# A minibinder on the strand edges of a thioesterase

The starting design is an 80-residue minibinder whose opening strand slots between two strands of its target, an acyl-CoA thioesterase from Rhodohalobacter sp. SW132. All structures here are computed, and every verdict on binding is a prediction from the modelled interface, not a measurement.

Target: MICTSIQIKPISLLKNTFQPNEFFHKTSVDIRFRDLDPLQHVNNAVFNTYFEEARIRFIQTIPELHSSMQNGFSFVLAHLDLKYIKPVLYDEKISVYSSLKEVGNSSVTGIQAIFNQKGEIKAVAQTTGVWYDVKKKRPAKLPDISNLDQYFLKSSDG

Starting binder: SVTIIIELEGFASAPPPNASEEERKRALARNYRYLLRILESNGAASEENVERLRESFAEVLSRYLSEETIREIFEAALRQ

The binder's strand makes backbone hydrogen bonds with target Cys3 to Lys9 on one side and Ala78 to Tyr84 on the other. Its first helix sets Phe11 against target Tyr84 to Pro87, its second reaches target His41 and Asn44, and its third covers target Ile8, Pro10 and Ile11.

Substitutions always refer to the binder. Each variant is built on, and compared with, the current lead, initially this starting design.

## The strand and first helix

What does Glu9Gln + Phe11Val do in the first helix?

Result: The variant is predicted to bind far more weakly, and no reliable pose emerges. In the lead, Glu9 bonds to target Pro10 through its backbone, which glutamine could also do. Valine, however, probably cannot fill the space Phe11 occupies beside target Tyr84 to Pro87.

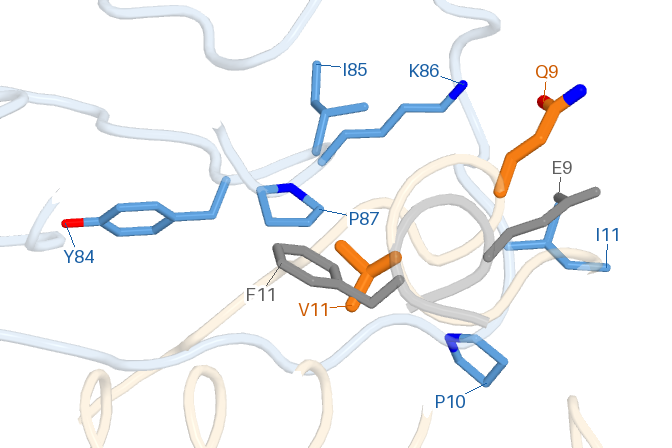
Phe11Val + Glu9Gln on the lead's pose near target Pro10 and Tyr84 to Pro87, with old side chains gray, new ones orange and target residues blue. Throughout, dashed lines are the polar contacts of just the one model drawn; the discussion ignores those that don't recur across predictions.

How does Ile4Lys + Ile5Ser + Gly10Asp + Ile38Thr fare?

Result: The modelled interface deteriorates sharply, leaving the binder's placement uncertain. The lead's Ile4 rests against target Ile6, Leu82 and Tyr84, an unpromising place for a charge. Ile5 and Ile38 also give up nonpolar bulk, so blame cannot be assigned.

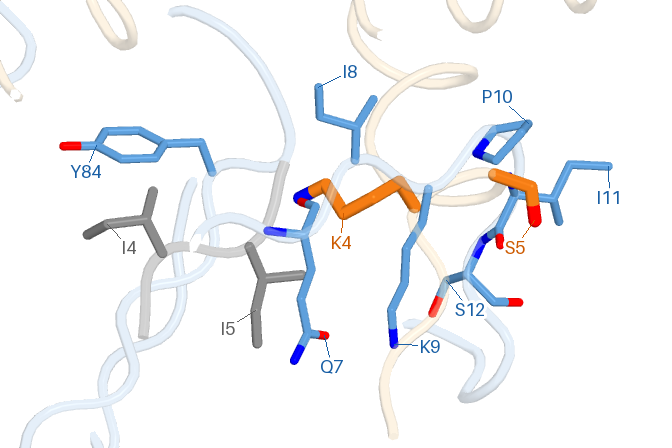
Ile4Lys + Ile5Ser on the lead's pose, with target Gln7 to Ser12 and Tyr84.

What about Ile4Ser + Glu7Arg + Arg30Tyr + Val60Ala?

Result: Predicted binding is much worse, with no dependable pose. Serine would leave Ile4's hydrophobic site underfilled, and arginine would turn Glu7's salt bridge with target Lys83 into a meeting of like charges. Either could contribute.

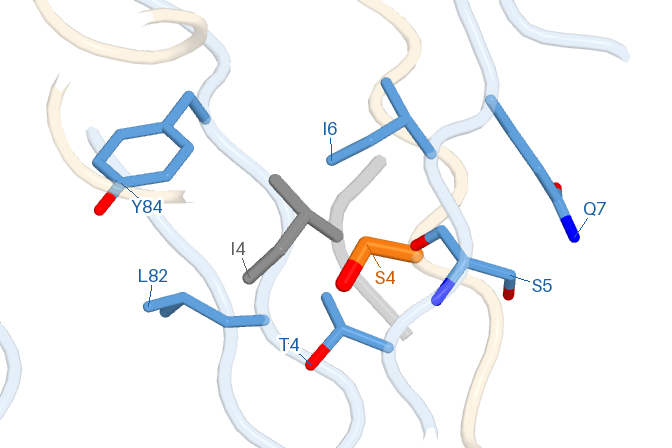
Ile4Ser on the lead's pose, with target Thr4 to Gln7, Leu82 and Tyr84.

What follows from Glu7Asp + Glu59Ala, in the strand and third helix?

Result: The pair is predicted to be deleterious. Asp7 keeps the backbone bond to target Tyr84 and touches Ile85, but loses the target Lys83 salt bridge and Ser12 hydrogen bond. Position 59 makes no lasting contact either way, which points to aspartate's shorter reach.

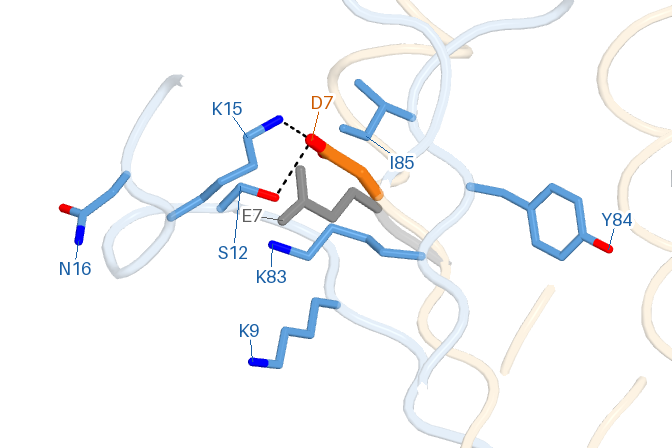
Glu7Asp among target Lys9, Ser12 and Lys83 to Ile85.

## The helices and their strand neighbours

How does the third helix take Arg52His + Val60Ile?

Result: The change is predicted to be neutral. His52 settles against target Ile8, which arginine only grazed, while Ile60 loses valine's contact with target Pro10. Gains and losses may cancel.

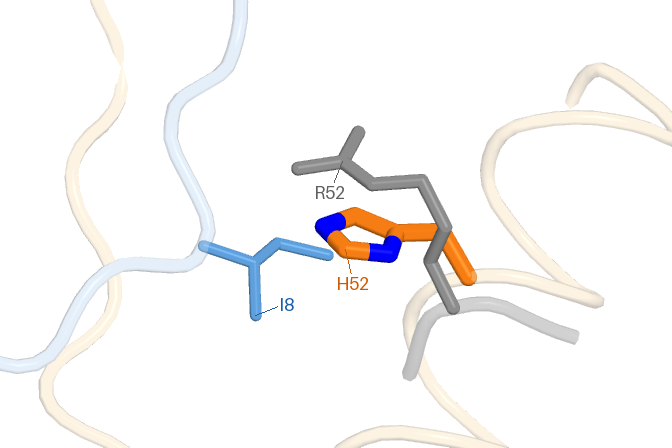
Arg52His beside target Ile8.

What happens with Thr3Arg + Tyr34Trp, in the strand and second helix?

Result: This variant is predicted to bind more tightly and becomes the current lead. Arg3 keeps the strand's backbone bonds and replaces threonine's hydrogen bond to target Asp81 with a salt bridge. Trp34 retains tyrosine's contacts with target His41, Val42 and Asn44, and its larger ring also reaches Pro87 and Val88. Either substitution could be responsible.

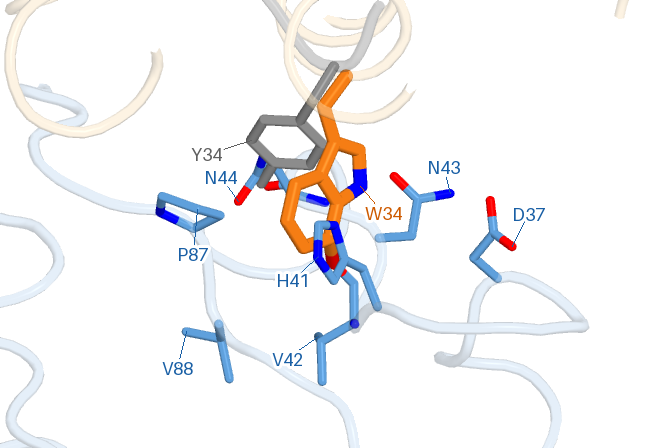
Tyr34Trp with target His41 to Asn44, Pro87 and Val88.

Where does Leu8Trp + Glu9His + Trp34His + Asn42Ser lead?

Result: A large drop in binding is predicted, and the pose is unresolved. Tryptophan may be too bulky for Leu8's place against target Ile8 to Pro10, while histidine offers less surface than Trp34. Their effects cannot be separated from the others.

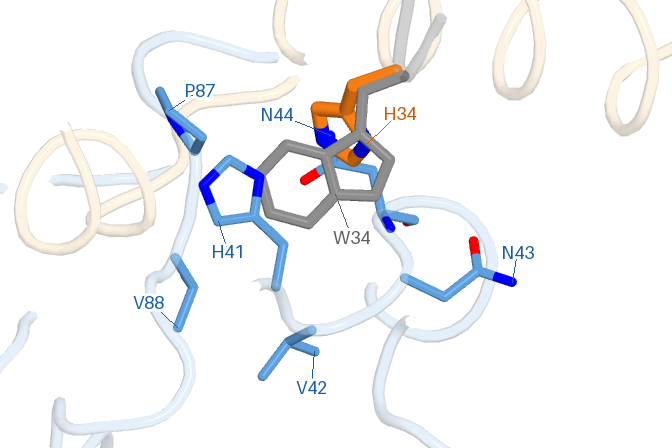
Trp34His on the lead's pose, with target His41 to Asn44, Pro87 and Val88.

What is the effect of Val2Asn + Trp34Tyr?

Result: Predicted binding hardly moves, and the lead stays. Asn2 still lies against target Thr4 and Leu80, though it loses Ile2 and a backbone bond to Cys3. Tyr34 keeps target His41, Val42 and Pro87 but releases Asn44 and Val88. Tryptophan therefore looks dispensable, hinting that Arg3 contributed to the earlier gain.

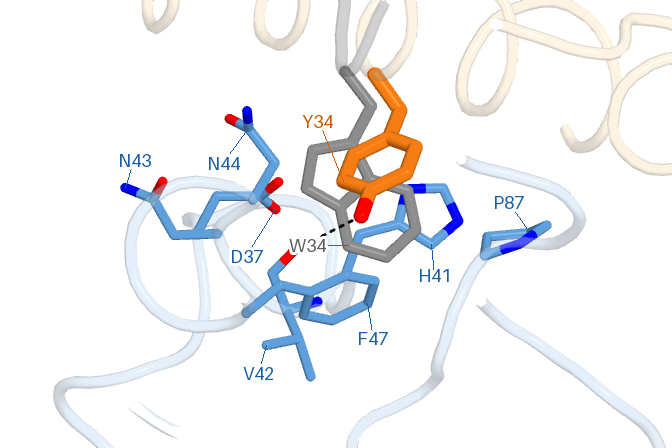
Trp34Tyr with target His41 to Asn44, Phe47 and Pro87.

How does the first helix respond to Glu9Arg + Gly10Asp?

Result: The modelled interface deteriorates badly. Asp10 forms a salt bridge with target Lys86, where glycine made only a glancing contact, but Arg9 loses the backbone bond to target Pro10. The contacts do not fully explain so large a decline; a new charge pair evidently guarantees nothing.

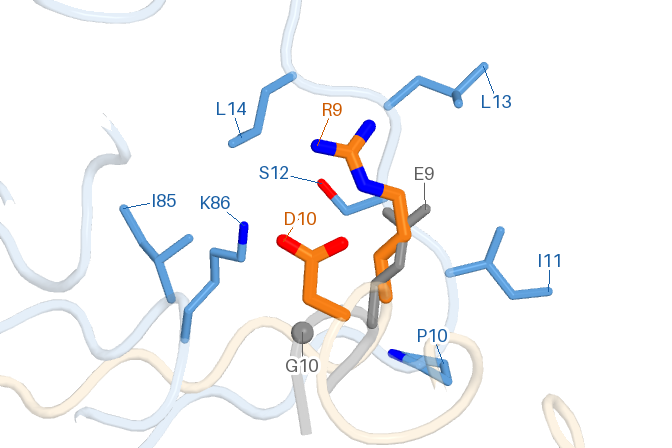
Glu9Arg + Gly10Asp with target Pro10 to Leu14, Ile85 and Lys86.

What comes of Arg3Pro + Ala44Gly, in the strand and a loop?

Result: Much weaker binding is predicted, without a trustworthy pose. Arg3 pairs through its backbone with target Leu80 and Leu82, and proline, lacking an amide hydrogen, would likely disrupt that pairing. The Asp81 salt bridge would go too, and glycine removes the methyl group that touches target Ile6.

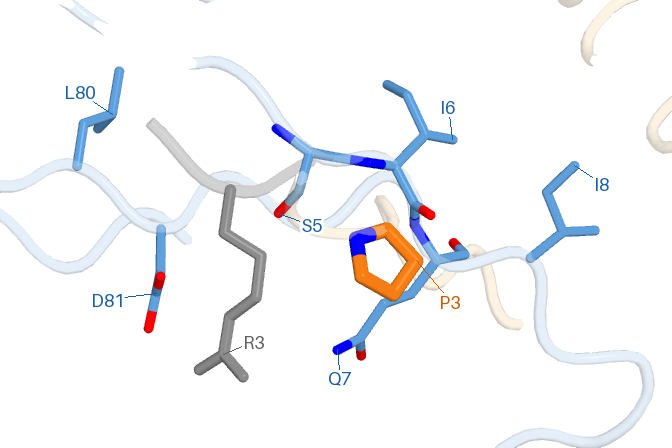
Arg3Pro on the lead's pose, with target Ser5 to Ile8, Leu80 and Asp81.

What does Trp34Tyr + Arg37Asn + Ser41Gly + Arg52Glu do across the later helices?

Result: Together they are predicted to be neutral, and none is kept. Tyr34 preserves tryptophan's contacts except target Val88, and Asn37 and Gly41 only brush the target. Glu52 rests against target Ile8, so this edge position appears tolerant even of a charge reversal.

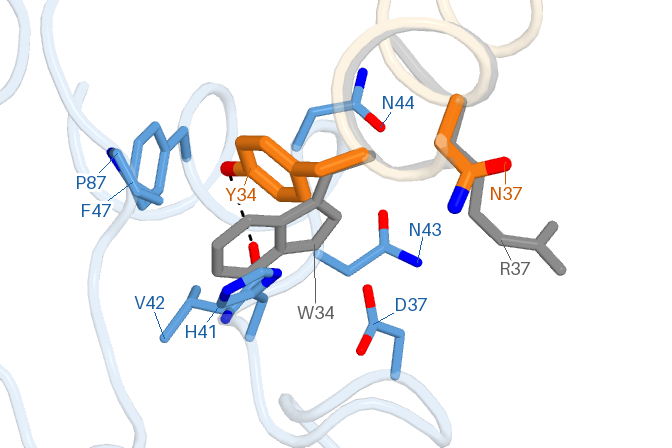
Trp34Tyr + Arg37Asn with target Asp37, His41 to Asn44 and Pro87.

How does the strand fare with Arg3Glu + Glu7Asp?

Result: It is predicted to bind worse. Glu3 gains a hydrogen bond to target Gln7 but puts a negative charge beside target Asp81. Asp7 holds on to target Ser12 yet again misses Lys83. Both salt bridges are gone, a plausible cause.

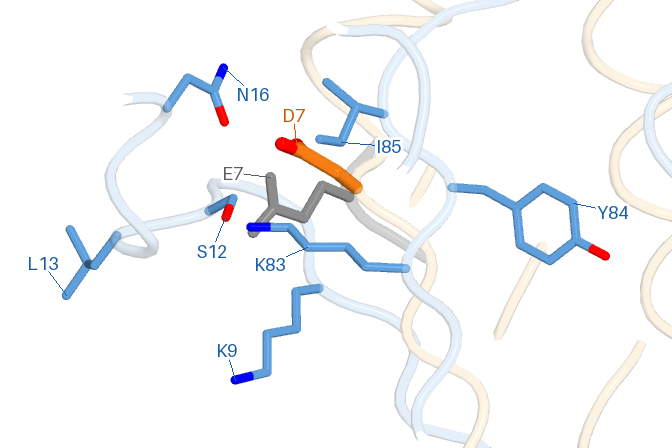
Glu7Asp with target Ser12, Asn16 and Lys83 to Ile85.

## Around target Tyr84 and the nearby loops

What does Arg37Gln + Asn42His bring to the second helix?

Result: The modelled interface improves, and both substitutions enter the current lead. Asn42 scarcely reached target Tyr84, whereas His42 both lies against it and hydrogen bonds to it, as a polar aromatic ring can. Gln37 merely skims target Asn43, so histidine is the likelier contributor.

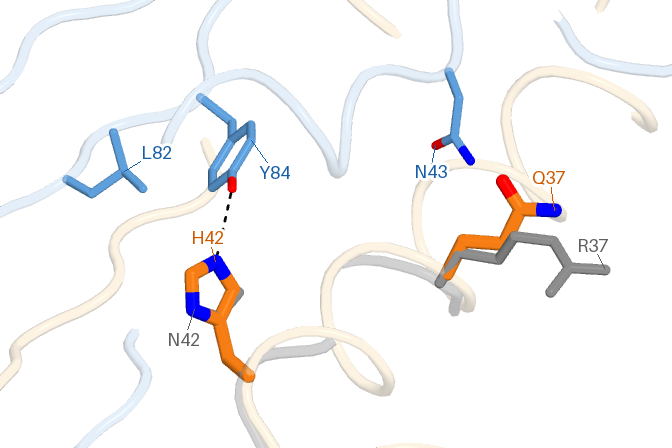
Arg37Gln + Asn42His with target Asn43, Leu82 and Tyr84.

What about Ser1Asn + Phe11Leu + Trp34Arg + Leu53Tyr?

Result: The variant is predicted to bind far worse, and its position is uncertain. Two aromatic rings that meet target Pro87 disappear together. Ser1's hydrogen bond to target His79 and Leu53's fit against target Ile8 are also at risk, leaving no single culprit.

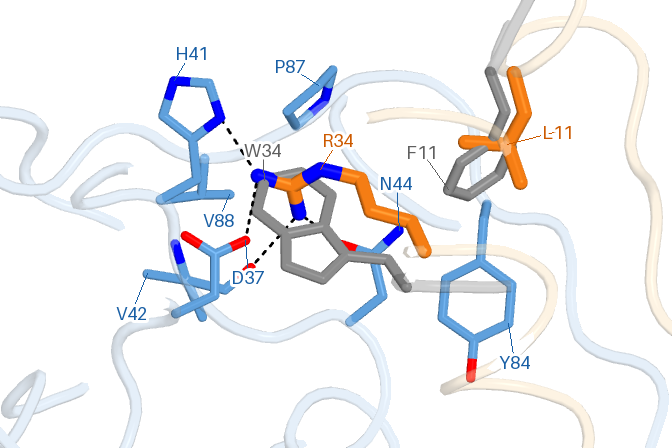
Trp34Arg + Phe11Leu with target His41, Asn44, Tyr84 and Pro87.

How does Ile6Gln + Val60Met turn out?

Result: It is predicted to be strongly deleterious, with no convincing pose. Ile6 bonds to target Gln7 and Lys9 through its backbone, so the contacts offer little explanation. Glutamine may support the strand or the binder's core less well, and methionine may fit poorly at target Pro10.

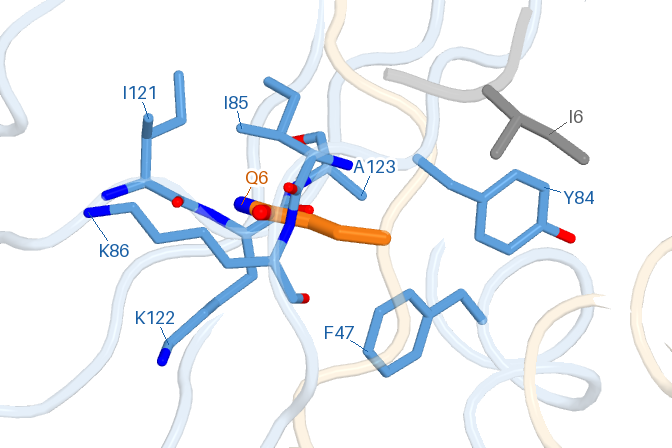
Ile6Gln on the lead's pose, with target Phe47 and Tyr84 to Lys86.

What happens with Leu8Glu + Ile38Leu, in the first and second helices?

Result: Predicted binding falls steeply, and the model finds no secure placement. Glutamate would bring a charge against nonpolar target Ile8 and Pro10. Leucine keeps Ile38's greasy character but changes its shape beside target Asn44 and Tyr84, which might matter too.

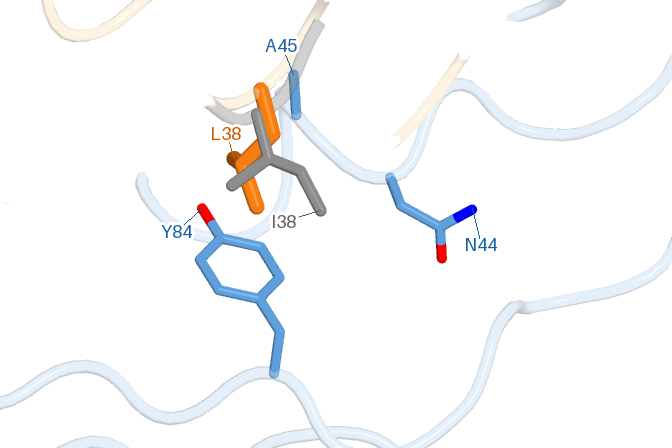
Ile38Leu on the lead's pose, with target Asn44, Ala45 and Tyr84.

What does Val2Asn + Ile5Thr + Pro15Val + Ala44Val do along the strand and loops?

Result: Tighter binding is predicted, and all four join the current lead. Asn2 keeps valine's contacts, and Thr5, beta-branched like isoleucine, keeps the backbone pairing while letting go of target Gln7. Val15 stays clear of the target. Val44 adds target Thr4 to alanine's contact with Ile6. Elsewhere, binder Ile6 gains target Ile6 and Tyr84, and Trp34 gains target Leu89. Closer packing may explain the gain, though no substitution is isolated.

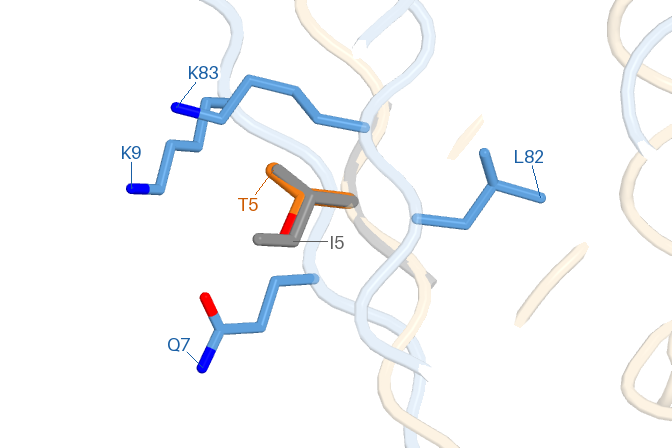
Ile5Thr with target Gln7, Lys9, Leu82 and Lys83.

How does Phe11Leu + Asn49Gln fare in the first and third helices?

Result: The variant is predicted to bind much more weakly. Phe11 spans target Tyr84 to Pro87, but Leu11 touches only Pro87, and the new contacts with target Tyr84 and Leu89 also lapse. Position 49 remains marginal, so losing the aromatic ring is the probable cause.

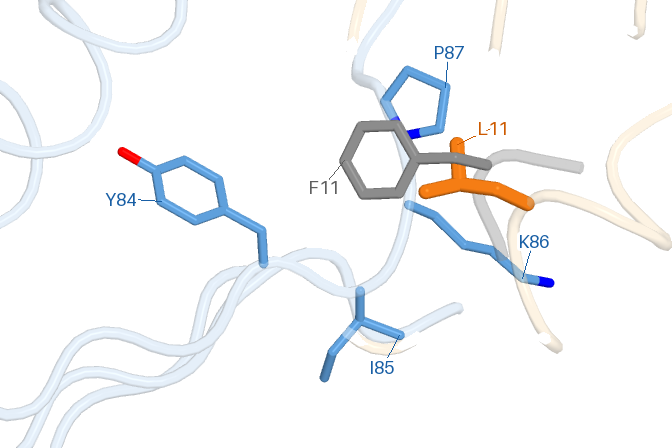
Phe11Leu with target Tyr84 to Pro87.

## The whole interface

The best design carries Val2Asn + Thr3Arg + Ile5Thr + Pro15Val + Tyr34Trp + Arg37Gln + Asn42His + Ala44Val. It has a confidently modelled interface and is predicted to bind far better than the start.

Final binder: SNRITIELEGFASAVPPNASEEERKRALARNYRWLLQILESHGVASEENVERLRESFAEVLSRYLSEETIREIFEAALRQ

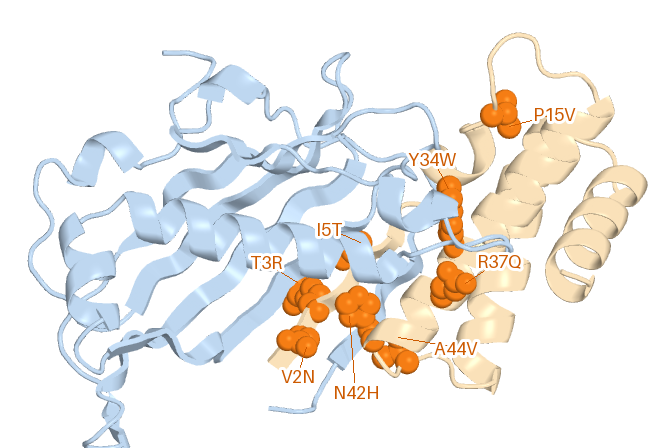
The final complex, with the target pale blue, the binder pale orange and side chains that differ from the start as orange spheres.

The predictions favor a binder strand paired on both sides, with hydrophobic Ile4 and Ile6 facing target Ile6 and Tyr84. They favor glutamate at binder position 7, long enough to reach target Lys83, and arginine at 3 beside target Asp81, although that salt bridge is absent from the final model.

In the binder's helices, they favor Leu8 against target Ile8 and Pro10, Phe11 along target Tyr84 to Pro87, and tryptophan or tyrosine at 34. Ile38 and His42 flank target Tyr84, while the loop's Val44 covers target Thr4 and Ile6. Binder positions 2, 37 and 52 appear more forgiving.

The predictions disfavor proline in the strand, polar or charged residues at binder positions 4, 6 and 8, an acid at 3, a shorter acid at 7 and a smaller side chain at 11. Every variant altering Glu9 or Gly10 also scores poorly. These preferences are inferred from combined substitutions, so each remains provisional.